# Mutating a minibinder against a putative quinol monooxygenase

The target is a putative quinol monooxygenase from Paenibacillaceae.

Target sequence: MIIIHADLNVLPDKKEAFLEAVKPLIRASQAEKGCIRYTLMHEVGEEKLIYTFVEEWEDQAALDFHNATDHFITFDKLVPSLTSGKTMKVLTTTDTK

Starting binder sequence: SRAELERRFRELAAEAIRRLAERGGREVDYFEARRVFEEVGLESFPDEKYRDYAVFLADPYVLLKLRGLSDEEVLEGLERAARVLLEEHQ

Backbone model:
């Protein structure tokens, strides 16, 4: 299993546009066969516009497929216009043994 | 041909990895990687569609680098991503 936390620093005037763009991405990503989890999170009480994608994928093949989907590519093309930063963390686990 | 496009993707990815390795080695910056892949894609790829898709190689690059893979292993991973891309967008 591959776990990804992707932190996105959303531009102050782009919050509504970002949240609307994320909805079709999340829905389509959750429908992918190899997707275990795909959610967008925000810390309660946090004033900074930092949003975190929490993703869980069965294996590398599932993640390679996701990165080639139209719903991912469409969203990823918007990232430079909606955000000022993207930081990722990756963990690999044998949890499904 | 399909094989020719895959070989051109490998050449593009190898050049991007080389440029990124020269810039600092340890830290991985998504926007920096994205800029480099866009540059090599626009200049090197004969097909306009594949030049447009080169930008999303930044995600697999960053993820593979953060796992601590060697540059050769990262290149192999980008080749897999490109192969999937070619299958989904033919």
């Amino acid at each position: 299993m591959i776990i990804i936390h992707a932190d996105l620093n959303v531009l102050p005037d782009k919050k509504e546009a970002f949240l609307e763009a994320v909805k079709p991405l999340i829905r389509a990503s959750q429908a992918e066969k190899g997707c275990i989890r795909y959610t967008l999170m925000h810390e309660v009480g946090e004033e900074k516009l930092i949003y975190t994608f929490v993703e869980e994928w069965e294996d590398q093949a599932a993640l390679d497929f996701h990165n080639a989907t139209d719903h991912f590519i469409t969203f990823d093309k918007l990232v430079p216009s909606l955000t000022s930063g993207k930081t990722m963390k990756v963990l690999t686990t044998t949890d499904t043994k | 041909s399909r094989a020719e496009l895959e070989r051109r993707f490998r050449e593009l990815a190898a050049e991007a990895i080389r440029r990124l390795a020269e810039r600092g080695g340890r830290e991985v910056d998504y926007f920096e990687a994205r800029r480099v892949f866009e540059e090599v894609g626009l200049e090197s790829f004969p097909d306009e569609k594949y030049r447009d898709y080169a930008v999303f190689l930044a995600d697999p690059y960053v993820l593979l680098k953060l796992r601590g893979l060697s540059d050769e292993e990262v290149l192999e991973g980008l080749e897999r991503a490109a192969r999937v891309l070619l299958e989904e967008h033919q």

All structures and binding effects described here are computed predictions, not measurements.

## Mutant 1: Y30->Q

Binder Y30, in helix 2, hydrogen-bonds to target D76 and rests against target K86. With glutamine here, the mutant ranks far lower than the starting design, which remains the current lead.

No reliable binding arrangement is predicted. Glutamine can still form hydrogen bonds, so the missing ingredient may be the broad packing surface of the ring.

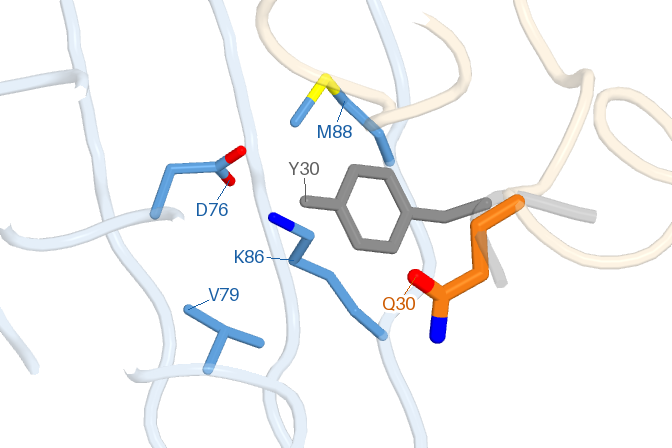
Y30->Q near target D76 and K86, with the old side chain gray, the new one orange and target residues blue. Each close-up shows one of several predicted models, with close polar atoms joined by dashes; the description keeps to bonds found in a majority of the models.

## Mutant 2: L63->W + E88->D

Binder L63, in helix 3, nestles against target I4, M88 and V90, while binder E88, in helix 4, touches target F65. Enlarging the first and shortening the second gives a design that ranks far lower.

Its placement on the target is uncertain. Tryptophan may overfill the leucine's space, or aspartate may suit the target's phenylalanine poorly, but the two effects cannot be separated.

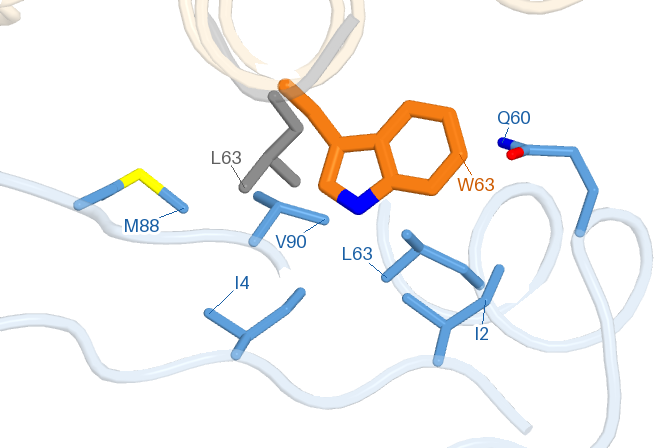
Binder L63->W among target I4, M88 and V90.

## Mutant 3: Y30->I + D52->S

Isoleucine replaces the tyrosine that meets target D76 and K86, and serine replaces binder D52, a helix 3 residue that only grazes target K77. The pair ranks lower than the current lead.

Binder I30 still leans on target K86 but has no hydrogen bond to D76, and the serine makes no lasting contact. Binder P60 and L63 gain contacts with target N67 and L63, respectively, while binder F31 loses target S84 and binder E88 loses target F65. The missing hydrogen bond is a plausible cost, though either mutation could contribute.

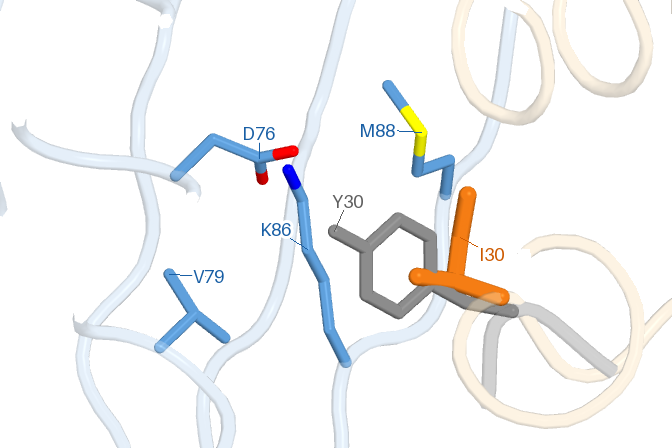
Y30->I beside target D76, V79 and K86.

## Mutant 4: L64->N

Binder L64, in helix 3, has no consistent contact with the target. When it becomes asparagine, the design ranks far lower.

The complex cannot be modelled with confidence, and interface contacts do not explain why. Asparagine is polar and a poorer helix former than leucine, so it may unsettle the binder's own fold.

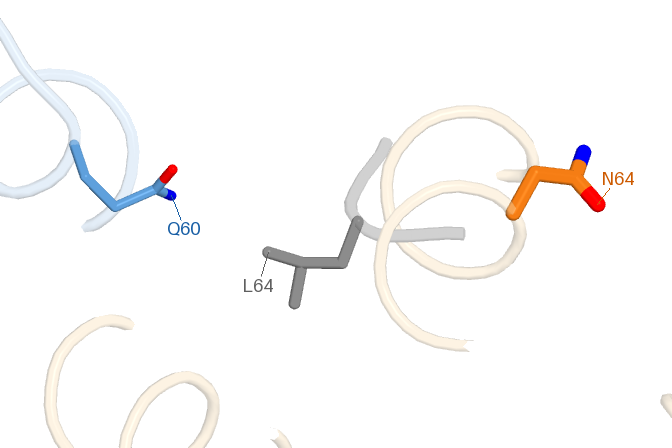
L64->N near target Q60, with the mutant laid onto the earlier design's pose.

## Mutant 5: R67->F

In helix 3, binder R67 hydrogen-bonds to target Q60 and T92 and lies against target V90. The phenylalanine mutant ranks far lower.

Its position on the target is unresolved. One likely difficulty is shape, since a rigid ring cannot follow the path of a slender, flexible side chain.

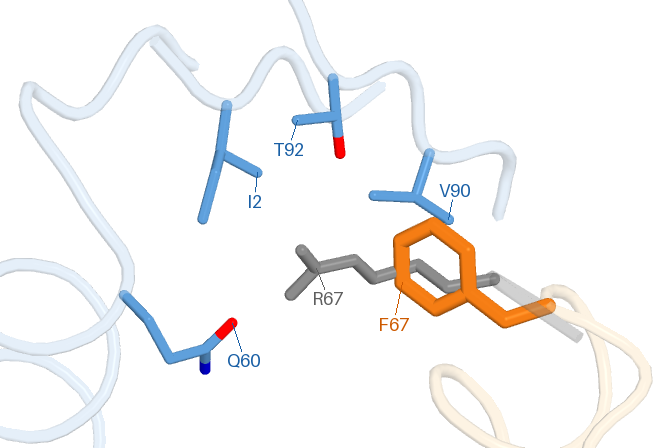
R67->F with target Q60, V90 and T92.

## Mutant 6: Y30->E

This mutation puts an acid in place of the binder tyrosine that contacts target D76 and K86. Against the current lead, it ranks far lower.

Binder E30 still touches target K86, but brings a negative charge close to target D76. Trading a hydrogen bond for repulsion probably accounts for much of the drop. Binder Y53 also loses target I73, and new contacts from binder P60 and L63 to target N67 and L63 do not compensate.

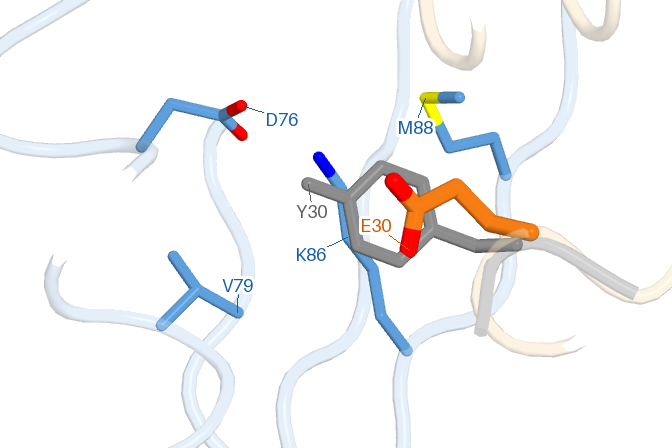
Y30->E next to target D76 and K86.

## Mutant 7: R67->Y

Tyrosine, a ring with a polar tip, replaces the binder arginine that reaches target Q60, V90 and T92. The result ranks far lower.

No dependable pose emerges. A hydroxyl able to hydrogen-bond does not rescue the ring, which is consistent with a problem of shape.

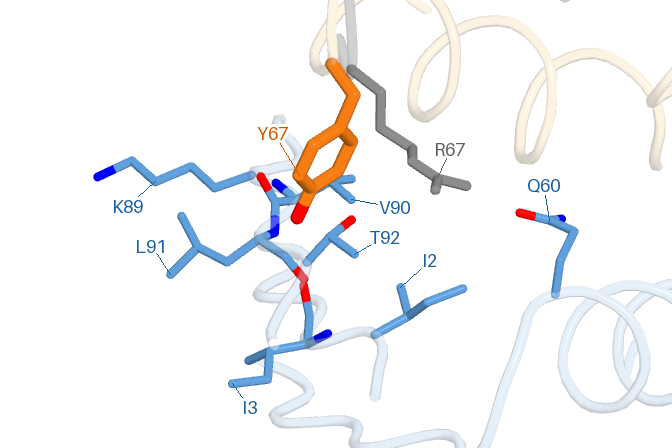
R67->Y laid onto the earlier design's pose, near target I2, Q60, V90 and T92.

## Mutant 8: R67->H + V84->F

Histidine takes the arginine's place beside target Q60, V90 and T92. Phenylalanine replaces binder V84, which sits in helix 4 against target D64 and A68. Together they rank far lower.

The predicted interface is too uncertain to interpret. Histidine may share the difficulty of the other rings at binder position 67, but added bulk at 84 could also be responsible.

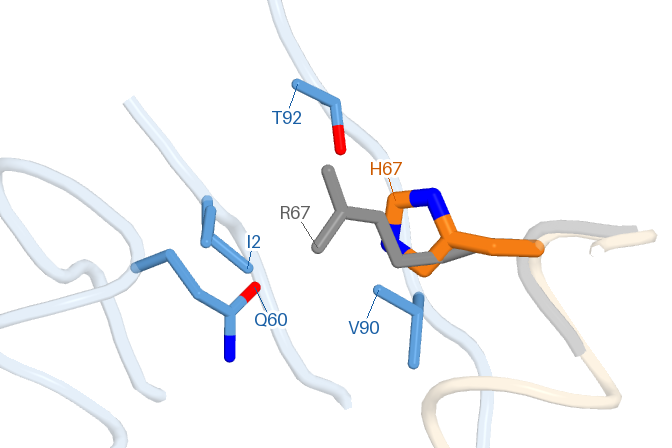
R67->H alongside target Q60, V90 and T92.

## Mutant 9: R34->P

From helix 2, binder R34 forms a salt bridge with target D76, hydrogen-bonds to its backbone and touches target P80. With proline substituted, the design ranks far lower.

The prediction does not settle on a binding mode. Proline cannot make the arginine's polar contacts, and it lacks the backbone NH that a helix relies on, so it may also distort the segment carrying binder Y30 and F31.

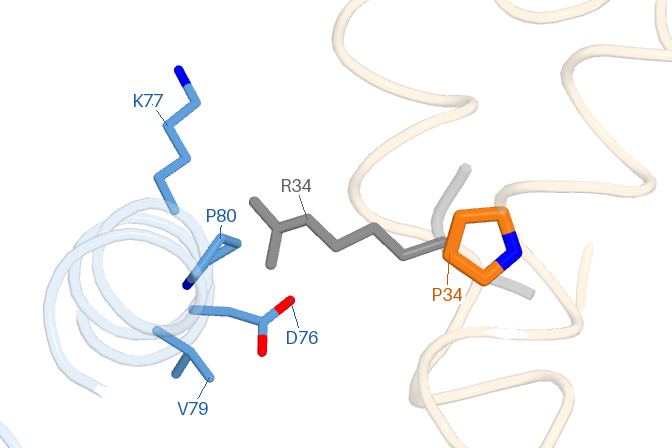
R34->P opposite target D76 and P80.

## Mutant 10: F31->Y

Binder F31, also in helix 2, lies against target V79, P80, S84 and G85. Tyrosine adds a single hydroxyl to this ring, and the mutant ranks far lower.

There is no trustworthy complex to inspect. The ring may fit so closely that a hydroxyl either clashes or is buried without a hydrogen-bonding partner.

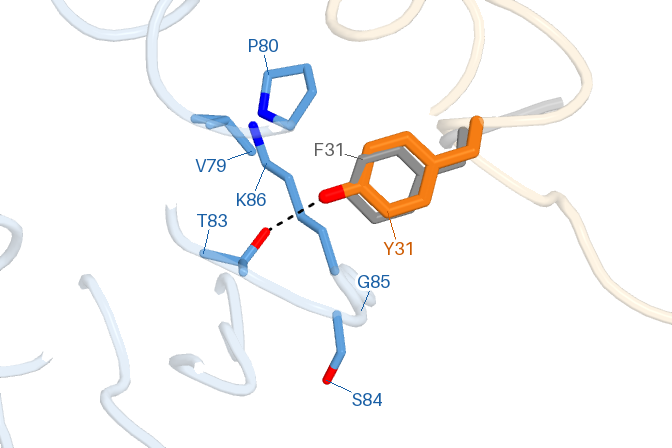
F31->Y among target V79, P80, S84 and G85.

## Mutant 11: R80->W

Binder R80, in helix 4, forms a salt bridge with target D64. Exchanging it for tryptophan leaves the design ranking far lower.

How this mutant would dock is unclear. Tryptophan removes the positive charge and adds a large, rigid ring, and either could be costly beside an acidic residue.

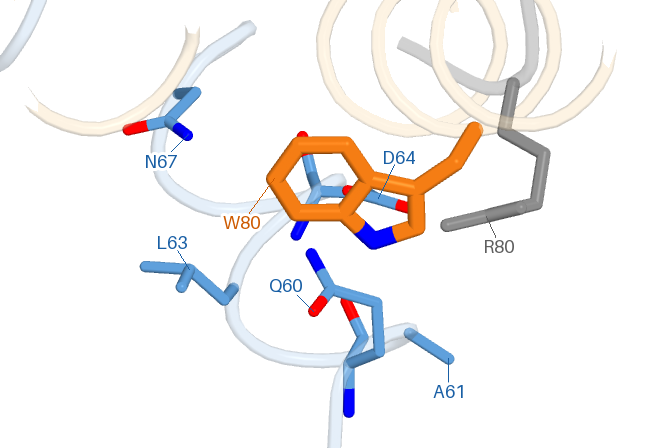
R80->W laid onto the earlier design's pose, near target Q60, D64 and N67.

## Mutant 12: H89->F

In the loop after helix 4, binder H89 hydrogen-bonds to target D70 and the backbone of target A68, and touches target I73. Phenylalanine here ranks far lower.

The new contacts cannot be assigned reliably. Phenylalanine keeps a ring but has no side-chain nitrogens, which suggests that histidine's polarity or smaller size matters.

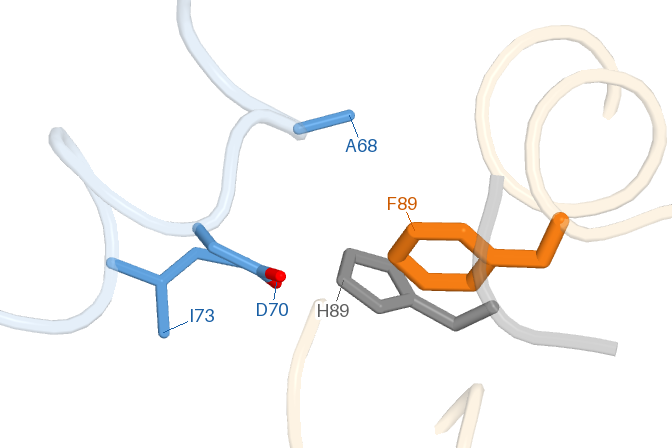
H89->F near target A68, D70 and I73.

## Mutant 13: V84->R

A long, positive side chain replaces the binder valine that touches target D64 and A68. This mutant ranks lower.

Binder R84 lies against target D64 and F65, but loses A68 and forms no salt bridge. Placing opposite charges near each other does not guarantee that they pair, and the compact valine probably fits better.

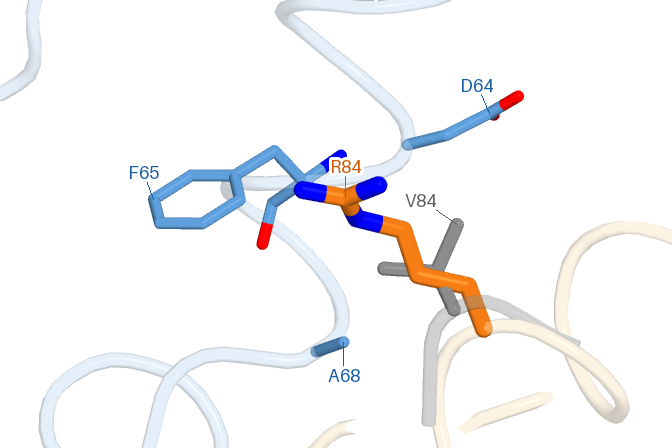
V84->R beside target D64, F65 and A68.

## Mutant 14: E88->I

Binder E88 holds a charged side chain against target F65. With isoleucine in its place, the mutant ranks far higher and becomes the current lead.

Binder I88 contacts both target F65 and A68. These residues are nonpolar, so a hydrocarbon side chain likely covers them without the cost of stripping water from a carboxylate. Elsewhere, binder L63 gains target L63, binder Y53 loses target I73, and binder R34 loses its salt bridge and hydrogen bond to target D76. The predicted gain comes despite those losses.

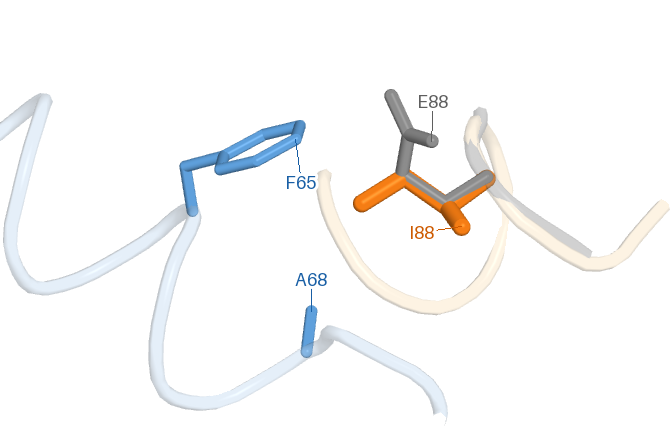
E88->I with target F65 and A68.

## Mutant 15: L66->I + L85->F

In the current lead, binder L66 in helix 3 touches target M88 and V90, and binder L85 in helix 4 touches target A68. Changing them to isoleucine and phenylalanine leaves the rank about the same, so neither is carried forward.

Binder I66 meets target K89 and V90, and binder F85 extends to target I73 while keeping A68. Binder R34 and Y53 recover their lost contacts, but binder F56, L63 and R67 lose target K77, L63 and T92, respectively. The gains and losses may simply cancel.

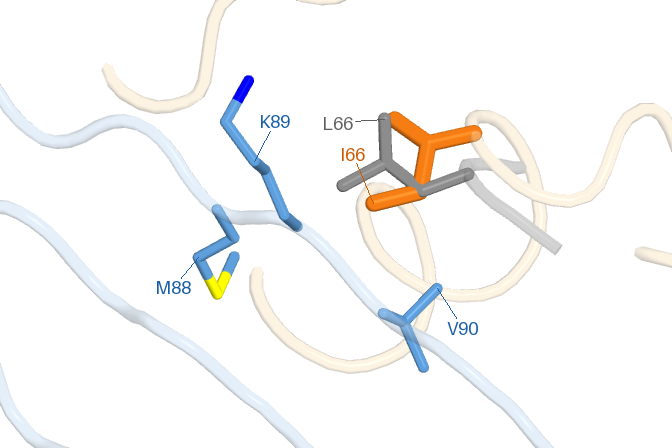
L66->I along target M88, K89 and V90.

## Mutant 16: R80->Q

Binder R80 makes only glancing contact with target D64 in the current lead. The mutant with neutral glutamine ranks lower.

Glutamine likewise just brushes target D64, while binder L63, V84 and H89 lose their packing against target L63, A68 and I73, respectively. Since tryptophan also fares poorly here, the positive charge may help even without a steady salt bridge.

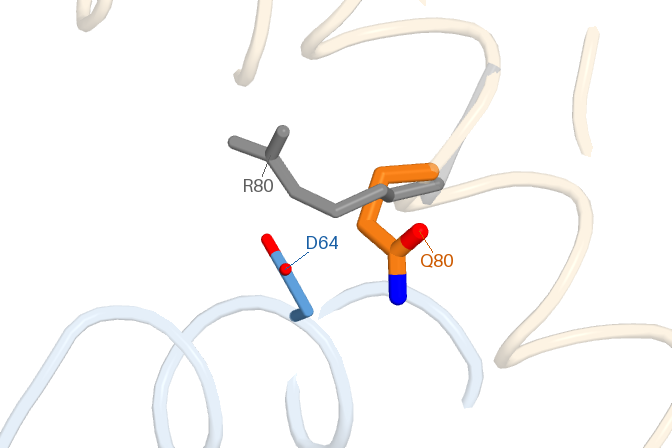
R80->Q near target D64.

## Mutant 17: F56->A + E79->A

Binder F56, in helix 3, rests on target I73 and K77, whereas binder E79, in helix 4, has no stable target contact. With alanine at both positions, the design ranks higher and becomes the current lead, retaining E88->I.

Binder A56 only skims target F72, I73 and D76, and A79 stays out of regular contact. Binder D52 now reaches target K77, binder Y53 meets target I73, and binder R80 forms a salt bridge with target D64. Binder L63 and H89 give up packing against target L63 and I73.

Removing the ring may let its neighbours settle closer, and removing the acid may free binder R80 to pair with the target. Neither mutation is tested alone, so the credit belongs to the pair.

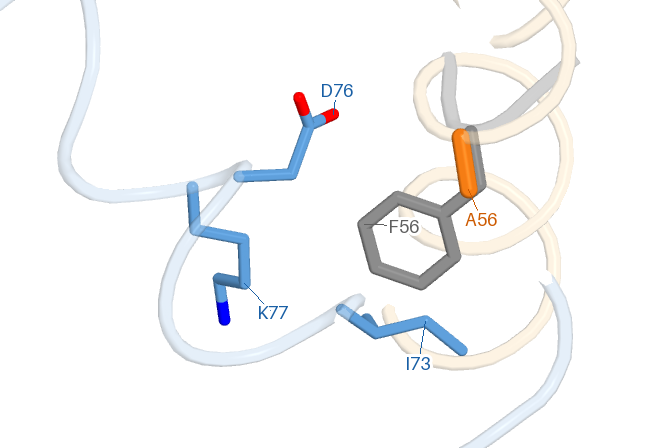
F56->A facing target I73, D76 and K77.

## Mutant 18: R2->M + R67->Q

Binder R2, in helix 1, makes no persistent target contact, while binder R67 now hydrogen-bonds to target Q60 and touches target V90. Substituting methionine and glutamine gives a mutant that ranks about level with the current lead, which is kept.

Binder M2 remains uninvolved, and Q67 keeps the contact with target V90 but not the hydrogen bond. Unless the methionine masks a loss, position 67 appears to need a flexible, unbranched shape more than arginine's charge.

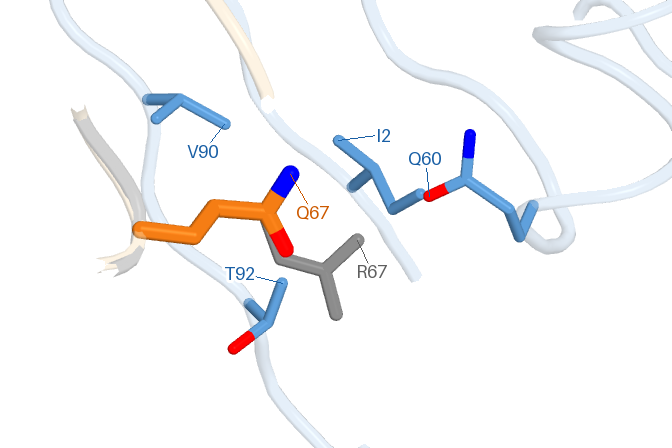
R67->Q near target Q60, V90 and T92.

## The final design

The best design overall is mutant 17, carrying F56->A + E79->A + E88->I. It ranks far higher than the starting design, and its interface is predicted with confidence.

Final binder sequence: SRAELERRFRELAAEAIRRLAERGGREVDYFEARRVFEEVGLESFPDEKYRDYAVALADPYVLLKLRGLSDEEVLEGLARAARVLLEIHQ

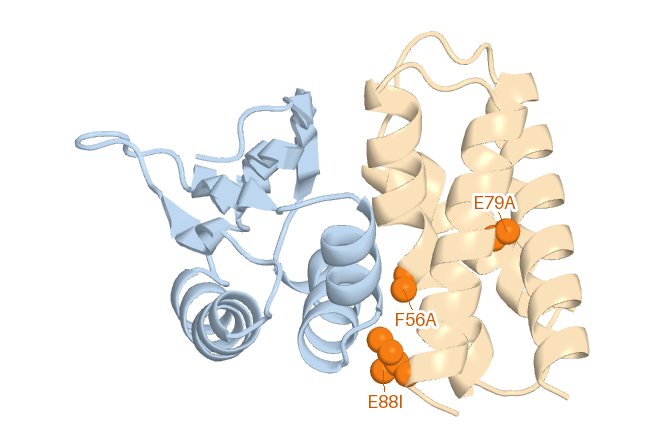
The final complex, with the target pale blue, the binder pale orange and the side chains from F56->A + E79->A + E88->I as orange spheres.

## What this target wants from a binder

The predictions favor nonpolar side chains on the target's nonpolar patches. Binder F31 covers the area around target V79 and P80, and binder V62, L63 and L66 gather on target M88. Binder V84, L85 and I88 surround target A68, and the clearest gain comes from isoleucine at 88, which also covers target F65.

Around these patches, they favor matched polar partners: binder Y30 and R34 at target D76, and binder H89 at the backbone of target A68. Modelled salt bridges join binder D52, D59 and R80 to target K77, K86 and D64, respectively. Binder position 67 suits a flexible side chain against target V90, and alanines at binder 56 and 79 are favored together.

On the binder, the predictions argue against rings at 67, an acid at 30, tyrosine at 31, arginine at 84, phenylalanine at 89 and loss of the charge at 80. They also disfavor proline at 34 and asparagine at 64, probably because the interface depends on the helices that hold it in place.